A lysine on one of the target's helices stood out at this site, offering a binder both a charged tip and a long hydrocarbon stem. The target was a heavy-metal-associated domain-containing protein from a Peptococcaceae bacterium, and the binder was a 94-residue minibinder. Nobody measured binding here: every structure and outcome came from a prediction model.

Target sequence: MSWYFQNKNQIDSALLIITNMSTKEDFLKIKNEFMSVEGIKDVKYYPSKRIQVLYDNGKITLQHLTMILDKTGYKYVKRACRNCMK

Starting binder: SEEEDENETVSEAAFSAAFYIDVGHEAKSEEERREARRRVRRALRVLERKGKLRRFLELVGGLDSAEELLRRIERGDAGELAANATAAVERVEN

Predicted starting complex, target first:
Amino acid sequence: MSWYFQNKNQIDSALLIITNMSTKEDFLKIKNEFMSVEGIKDVKYYPSKRIQVLYDNGKITLQHLTMILDKTGYKYVKRACRNCMK
Amino acid sequence: SEEEDENETVSEAAFSAAFYIDVGHEAKSEEERREARRRVRRALRVLERKGKLRRFLELVGGLDSAEELLRRIERGDAGELAANATAAVERVEN
């Protein structure tokens, strides 16, 4: 579904550094936890233990993202800078 | 092939390789680096079985061999390769 015109919905992204994500299975566990939540569209891996979470900002706040991650028990440093990925 | 348990897709193997190249580059202990190298080797073997190893090495950095990549990881000299490998995941099947 196009993100432009769905209920003022805008697909936004957040960059998170997961400091103790050391295996592919760690990433998959984190991704699965996020993907189980309505409003999360995707979770992408980037080098240096980064993940990018794509979400519907009409349903999900940055605070909600950290609450989801806190439940996993993984350690993280939040960076909410999409331009830092260019 | 009838080996479904060993039947990782090219995409999955490429992602495993890219992930552990990055883990190896950023490893803070020798044990972590050694484990990352082992996981990369395993993933490269899958790519080789599926005929994509040379393509992957080319995309990662024009490397001559899996051994060269593994040596870079052992030395902690793989940062640009990690970024290239992550980008290669989507291209290696094509």

That lysine was K24. Nearby on the target lay F27, the loop from M21 to T23, and a stretch carrying Y45, P47, S48 and R50. The binder met this surface mainly with its second helix, helped by a loop and its sixth helix. Each mutant was made from the best design so far, which I'll call the parent.

## Mutant 1: D22Y

We begin in the binder's second helix, where D22 hydrogen-bonded to target Y45 and the backbone of S48, and rested against P47. With D22Y, predicted affinity was far lower. The model found no reliable placement for the binder, perhaps because the ring was too bulky for this spot.

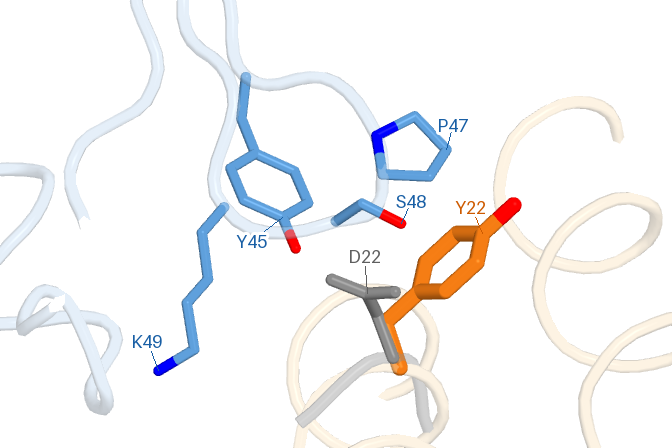
D22Y beside target Y45, P47 and S48, with the old side chain gray, the new one orange and target residues blue. Each close-up shows one of several predicted models, with close polar atoms joined by dashes; only those that persist from model to model count as bonds in the text.

## Mutant 2: E8D and T86S

This pair shortened the binder's E8, a loop residue salt-bridged to target K24, and trimmed T86, which touched target P47 from the sixth helix. The predicted effect was negative, and the pose became uncertain. Either lost reach or a lost methyl group could have been responsible.

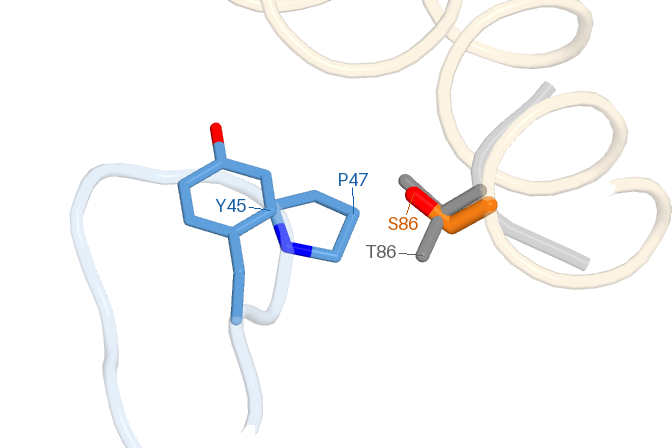
T86S near target Y45 and P47.

## Mutant 3: D22I and E26Y

Here two binder acids changed: D22, which bonded to target Y45 and the S48 backbone, and E26, which bonded to S48 from one helical turn along. The mutant came out far behind in the prediction, with no dependable pose. Larger, greasier side chains probably suited this polar patch poorly, though neither mutation was tested alone.

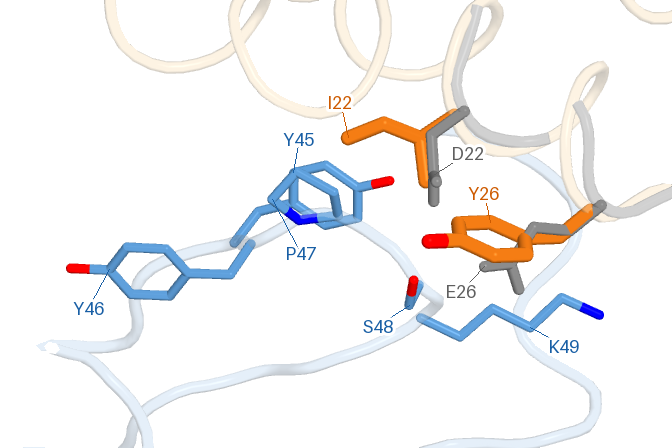
D22I and E26Y, laid onto the parent's pose, with target Y45, P47 and S48.

## Mutant 4: D22E

What about keeping the charge? D22E added just one methylene to the acid facing target Y45, P47 and S48. It was predicted to be severely damaging. No convincing complex formed, suggesting that charge could not make up for a change in length.

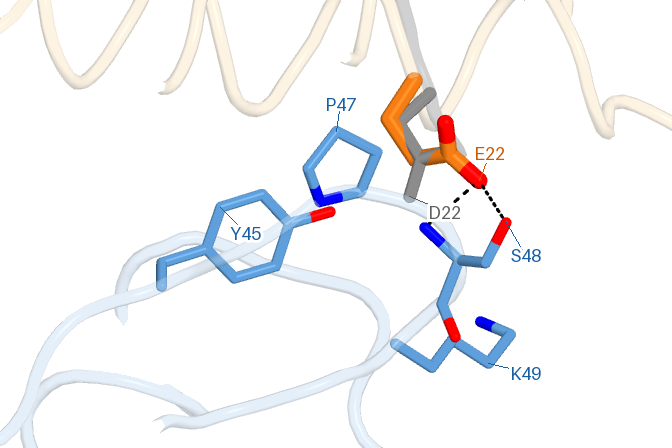
D22E facing target Y45, P47 and S48.

## Mutant 5: T86V

Binder T86 leaned on target P47, and T86V exchanged its hydroxyl for a methyl. Predicted affinity was higher, and this became the parent. Valine kept P47 and also reached target Y45, so a fully nonpolar side chain of the same shape apparently suited those rings better.

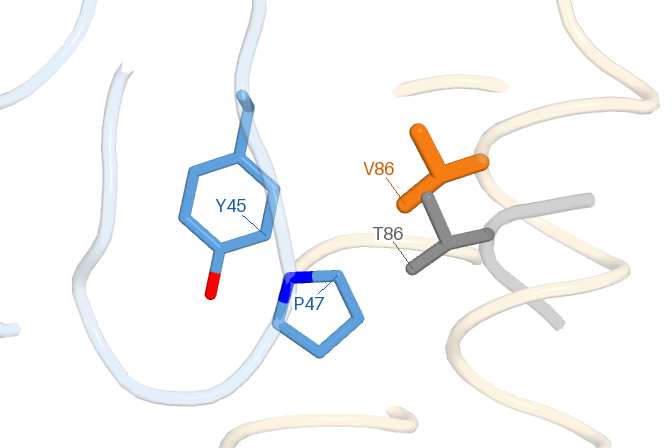
T86V with target Y45 and P47.

## Mutant 6: D22T

D22T put a short, branched alcohol in place of the aspartate that bonded to target Y45 and the S48 backbone. The predicted effect was strongly negative, and the binder had no settled position. Threonine can hydrogen-bond, but branching next to the backbone may have crowded the site or strained the helix.

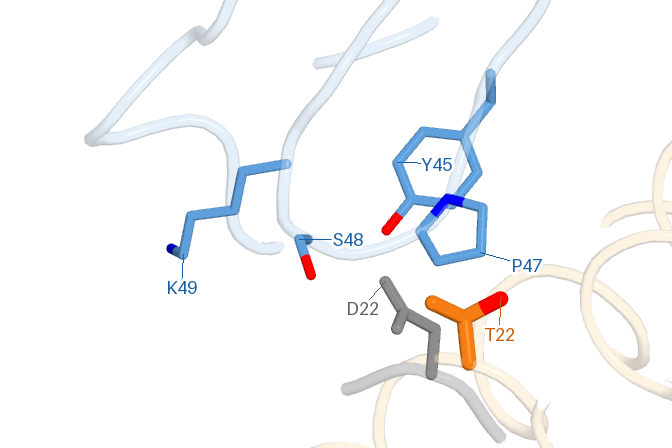
D22T alongside target Y45, P47 and S48.

## Mutant 7: D22S and A83E

D22S shrank that same residue facing target Y45, P47 and S48, while A83E replaced a sixth-helix alanine that only grazed P47. This mutant came out far ahead in the prediction, and both mutations were carried forward.

Serine preserved the aspartate's contacts. E83 lay against P47 and formed a salt bridge with target R50. That new charge pair was a plausible source of the gain, but the mutations arrived together, so we cannot divide the credit.

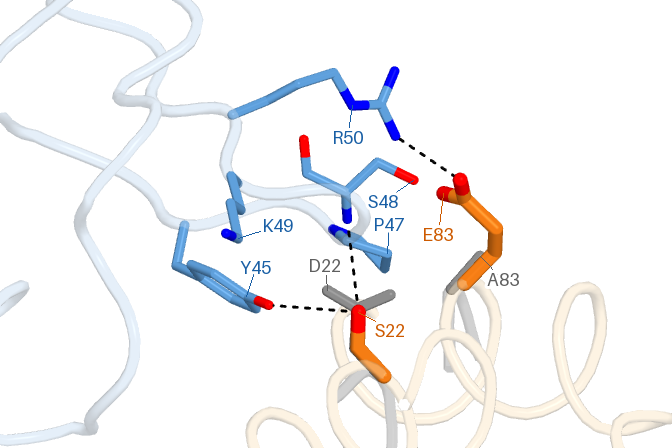
D22S and A83E with target Y45, P47, S48 and R50.

## Mutant 8: Y20Q

Now back to the lysine. The binder's Y20, in the second helix, lay against target K24 and hydrogen-bonded to its backbone. Y20Q left predicted affinity much lower and the pose unresolved. Glutamine, though polar, presumably lacked the reach and flat surface of tyrosine.

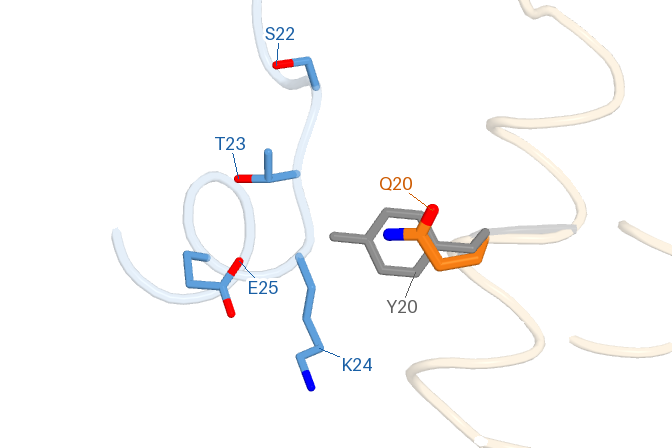
Y20Q, placed on the parent's pose, near target T23 and K24.

## Mutant 9: Y20F

Y20F kept the ring that touched target K24 and removed only the hydroxyl. This was predicted to be highly damaging, and no trustworthy pose emerged. Taken with the glutamine result, it suggested that the position needed both the ring and a hydroxyl held within reach of the K24 backbone.

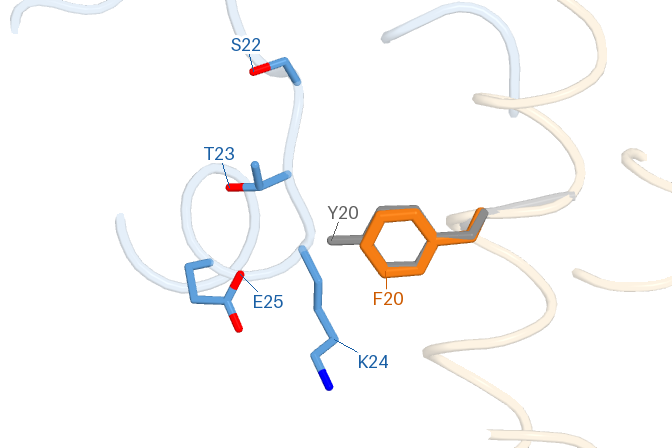
Y20F, overlaid on the parent's pose, beside target T23 and K24.

## Mutant 10: H25N

H25N altered a second-helix residue with no lasting contact to the target. The predicted effect was positive, making this the new parent. Asparagine made no stable contact either, and binder S22 lost its hydrogen bond to target Y45. The contacts did not explain the gain.

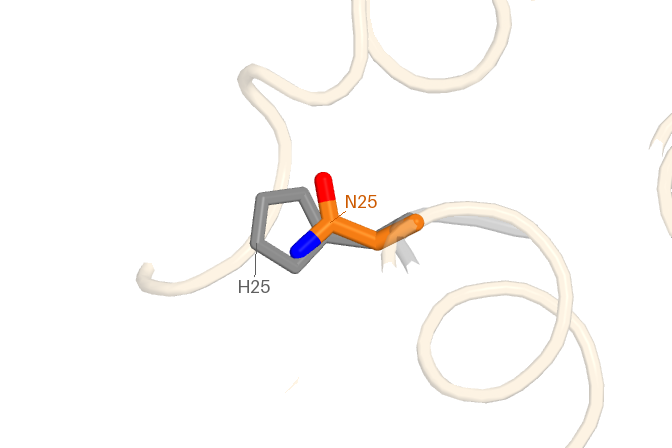
H25N, with no target residue near enough to be drawn.

## Mutant 11: Y20D and S22H

Y20D replaced the tyrosine lying along target T23 and K24, and S22H enlarged the serine that met target P47 and the S48 backbone. Together they fell far behind in the prediction, without a clear docking position. Ring loss and crowding were both plausible causes, given the earlier mutants.

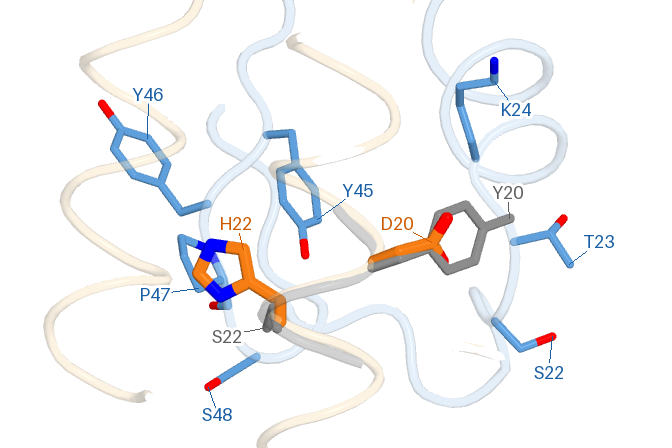
Y20D and S22H, laid onto the parent's pose, with target T23, K24, P47 and S48.

## Mutant 12: F19W

Binder F19 sat in the middle of the interface, reaching from the second helix to target M21, S22, T23, K24 and Y45. With F19W, predicted affinity was far lower. The model could not place the binder with confidence, probably because the double ring overfilled the space.

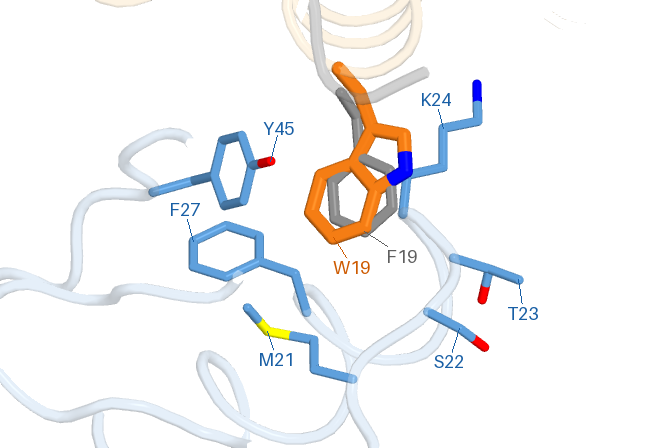
F19W among target M21, S22, T23, K24 and Y45.

## Mutant 13: R39Q

R39Q removed a positive charge from the binder's third helix, at a position with no persistent target contact. The mutant came out behind in the prediction. Glutamine also stayed clear of the target, but binder R42 now lay near target K24, and repulsion between those positive charges may have contributed.

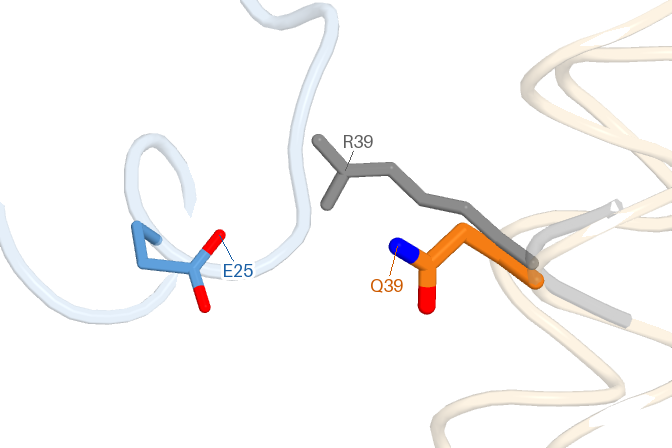
R39Q shown with target E25.

## Mutant 14: S22D and V86N

S22D restored the original aspartate beside target P47 and S48, while V86N put an amide where valine had covered target Y45 and P47. The predicted effect was strongly negative.

Yet D22 regained the hydrogen bond to Y45, and N86 bonded to that residue's backbone while still touching P47. What disappeared was packing, of binder position 86 on Y45 and of binder A82 on P47. Nonpolar contact may have been worth more than the added bonds, although neither mutation could be blamed alone.

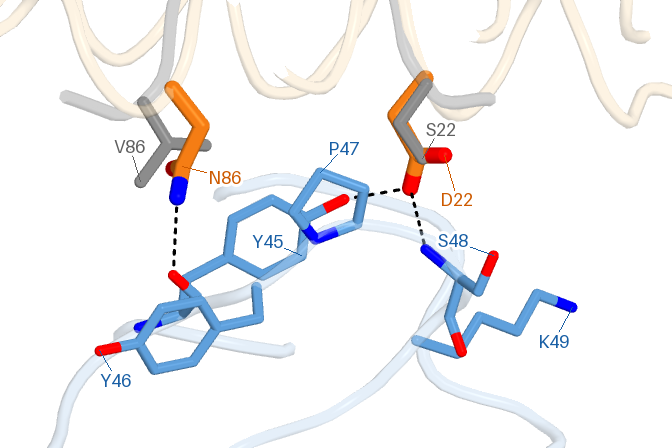
S22D and V86N around target Y45, P47 and S48.

## Mutant 15: F15S

The binder's F15, in the second helix, nestled against target K24, F27 and Y45. Cutting it back with F15S was predicted to be very damaging. No reliable pose remained, most likely because a small polar group could not cover the lysine's stem and the neighbouring rings.

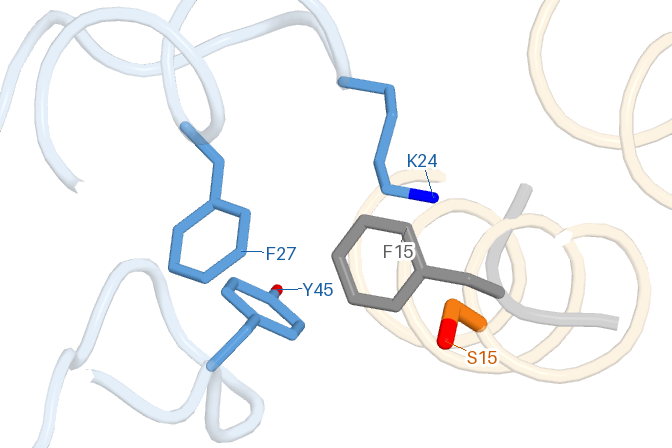
F15S opposite target K24, F27 and Y45.

## Mutant 16: S16R

Next door, S16R replaced a binder serine that hydrogen-bonded to target K24. Predicted affinity was much lower. The binder adopted a different pose, in which the arginine merely brushed target L15. A long, positive side chain was probably hard to accommodate beside the lysine.

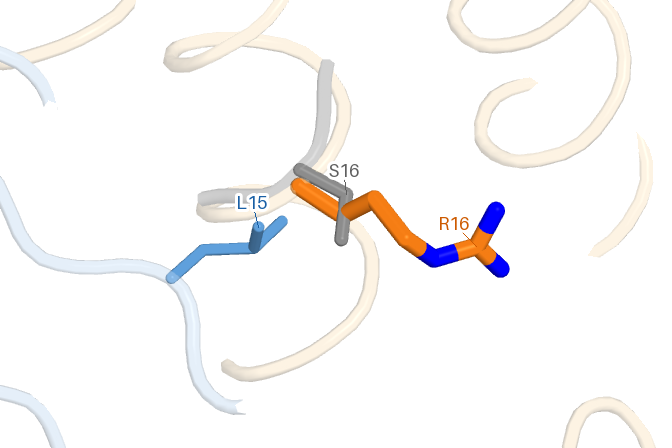
S16R near target L15, with the parent binder laid onto the new pose.

## Mutant 17: F19V and V23N

F19V removed the ring between the target's M21 to K24 stretch and Y45, and V23N changed a second-helix valine that skimmed target S22. The pair landed far behind in the prediction, with no credible pose. A gap left by the ring was a reasonable explanation, but the asparagine could also have mattered.

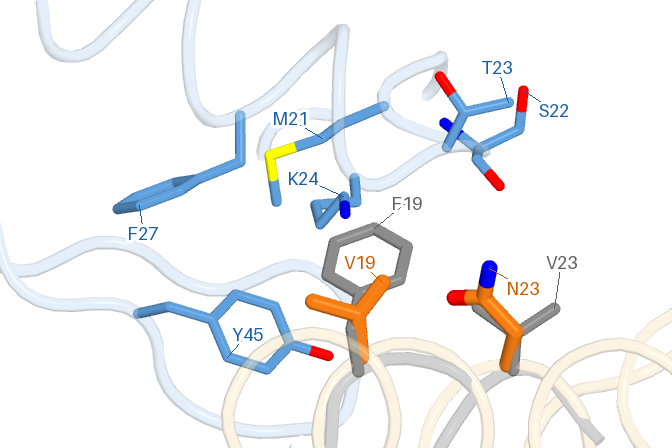
F19V and V23N, set on the parent's pose, with target M21, S22, K24 and Y45.

## Mutant 18: F19Y

F19Y added only a hydroxyl to the ring that contacted target M21 through K24 and Y45. The predicted effect was sharply negative, leaving the binder's placement uncertain. The hydroxyl may have lacked room, or been buried without a hydrogen-bonding partner.

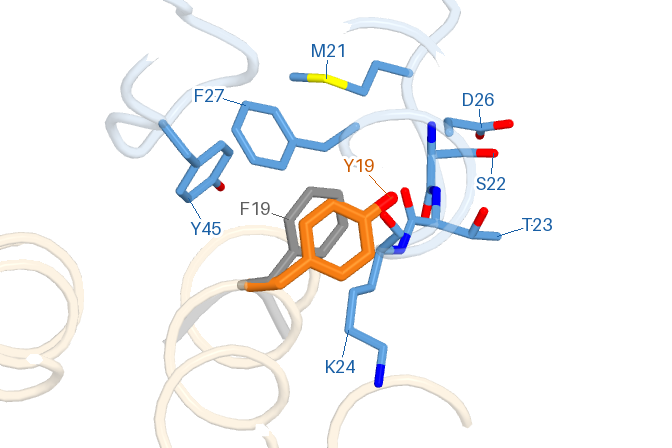
F19Y amid target M21, K24, D26, F27 and Y45.

## Mutant 19: F19L

F19L offered those same target residues a smaller side chain that was still hydrophobic. Predicted affinity was far lower, and the complex was poorly defined. Greasiness alone seemed insufficient, as though the site required phenylalanine's flat shape and size.

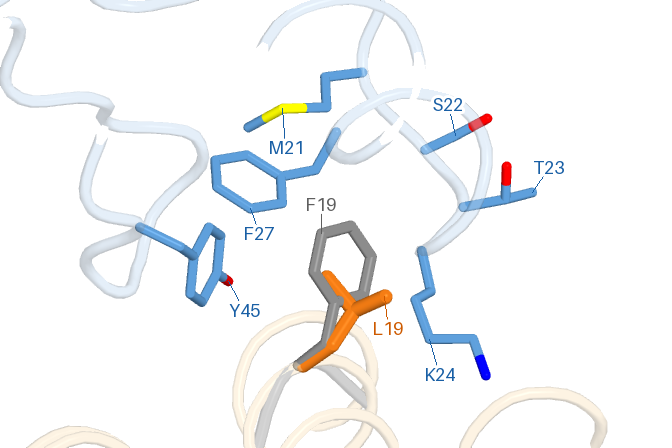
F19L next to target M21, S22, T23, K24 and Y45.

## The design and its lessons

The best design overall was mutant 10, carrying D22S, H25N, A83E and T86V. It came out far ahead of the start in the prediction, with a confidently modelled interface.

Final binder: SEEEDENETVSEAAFSAAFYISVGNEAKSEEERREARRRVRRALRVLERKGKLRRFLELVGGLDSAEELLRRIERGDAGELAENAVAAVERVEN

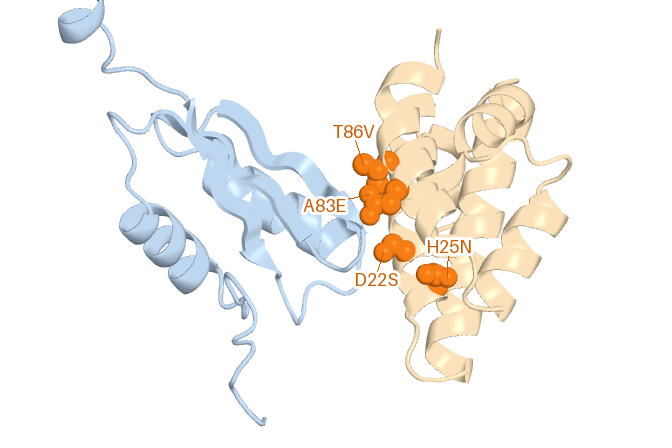
The whole final complex, with the target pale blue, the binder pale orange and side chains that differ from the start as orange spheres.

So what did this target want? Around its K24, the predictions favored an aromatic cluster on the binder: F15 against target F27 and Y45, F19 between the target loop and Y45, and Y20 bonded to the K24 backbone. Every mutant that changed these rings fell far behind, even when only a hydroxyl was added or removed. Binder E8 and S16 supplied an acid and a small polar partner for the lysine.

Around target P47, the predictions favored nonpolar valine at binder position 86 and, as a pair, serine at 22 and glutamate at 83, the latter reaching target R50. Position 22 appeared to need a short polar side chain able to bond to the backbone of target S48, a residue that binder E26 also engaged. Asparagine was preferred at binder position 25, for no evident reason.

The things to avoid, on these predictions, were extra length, bulk or branching near the backbone at position 22, positive charge close to target K24, and probably any trade of nonpolar packing on target Y45 and P47 for extra hydrogen bonds.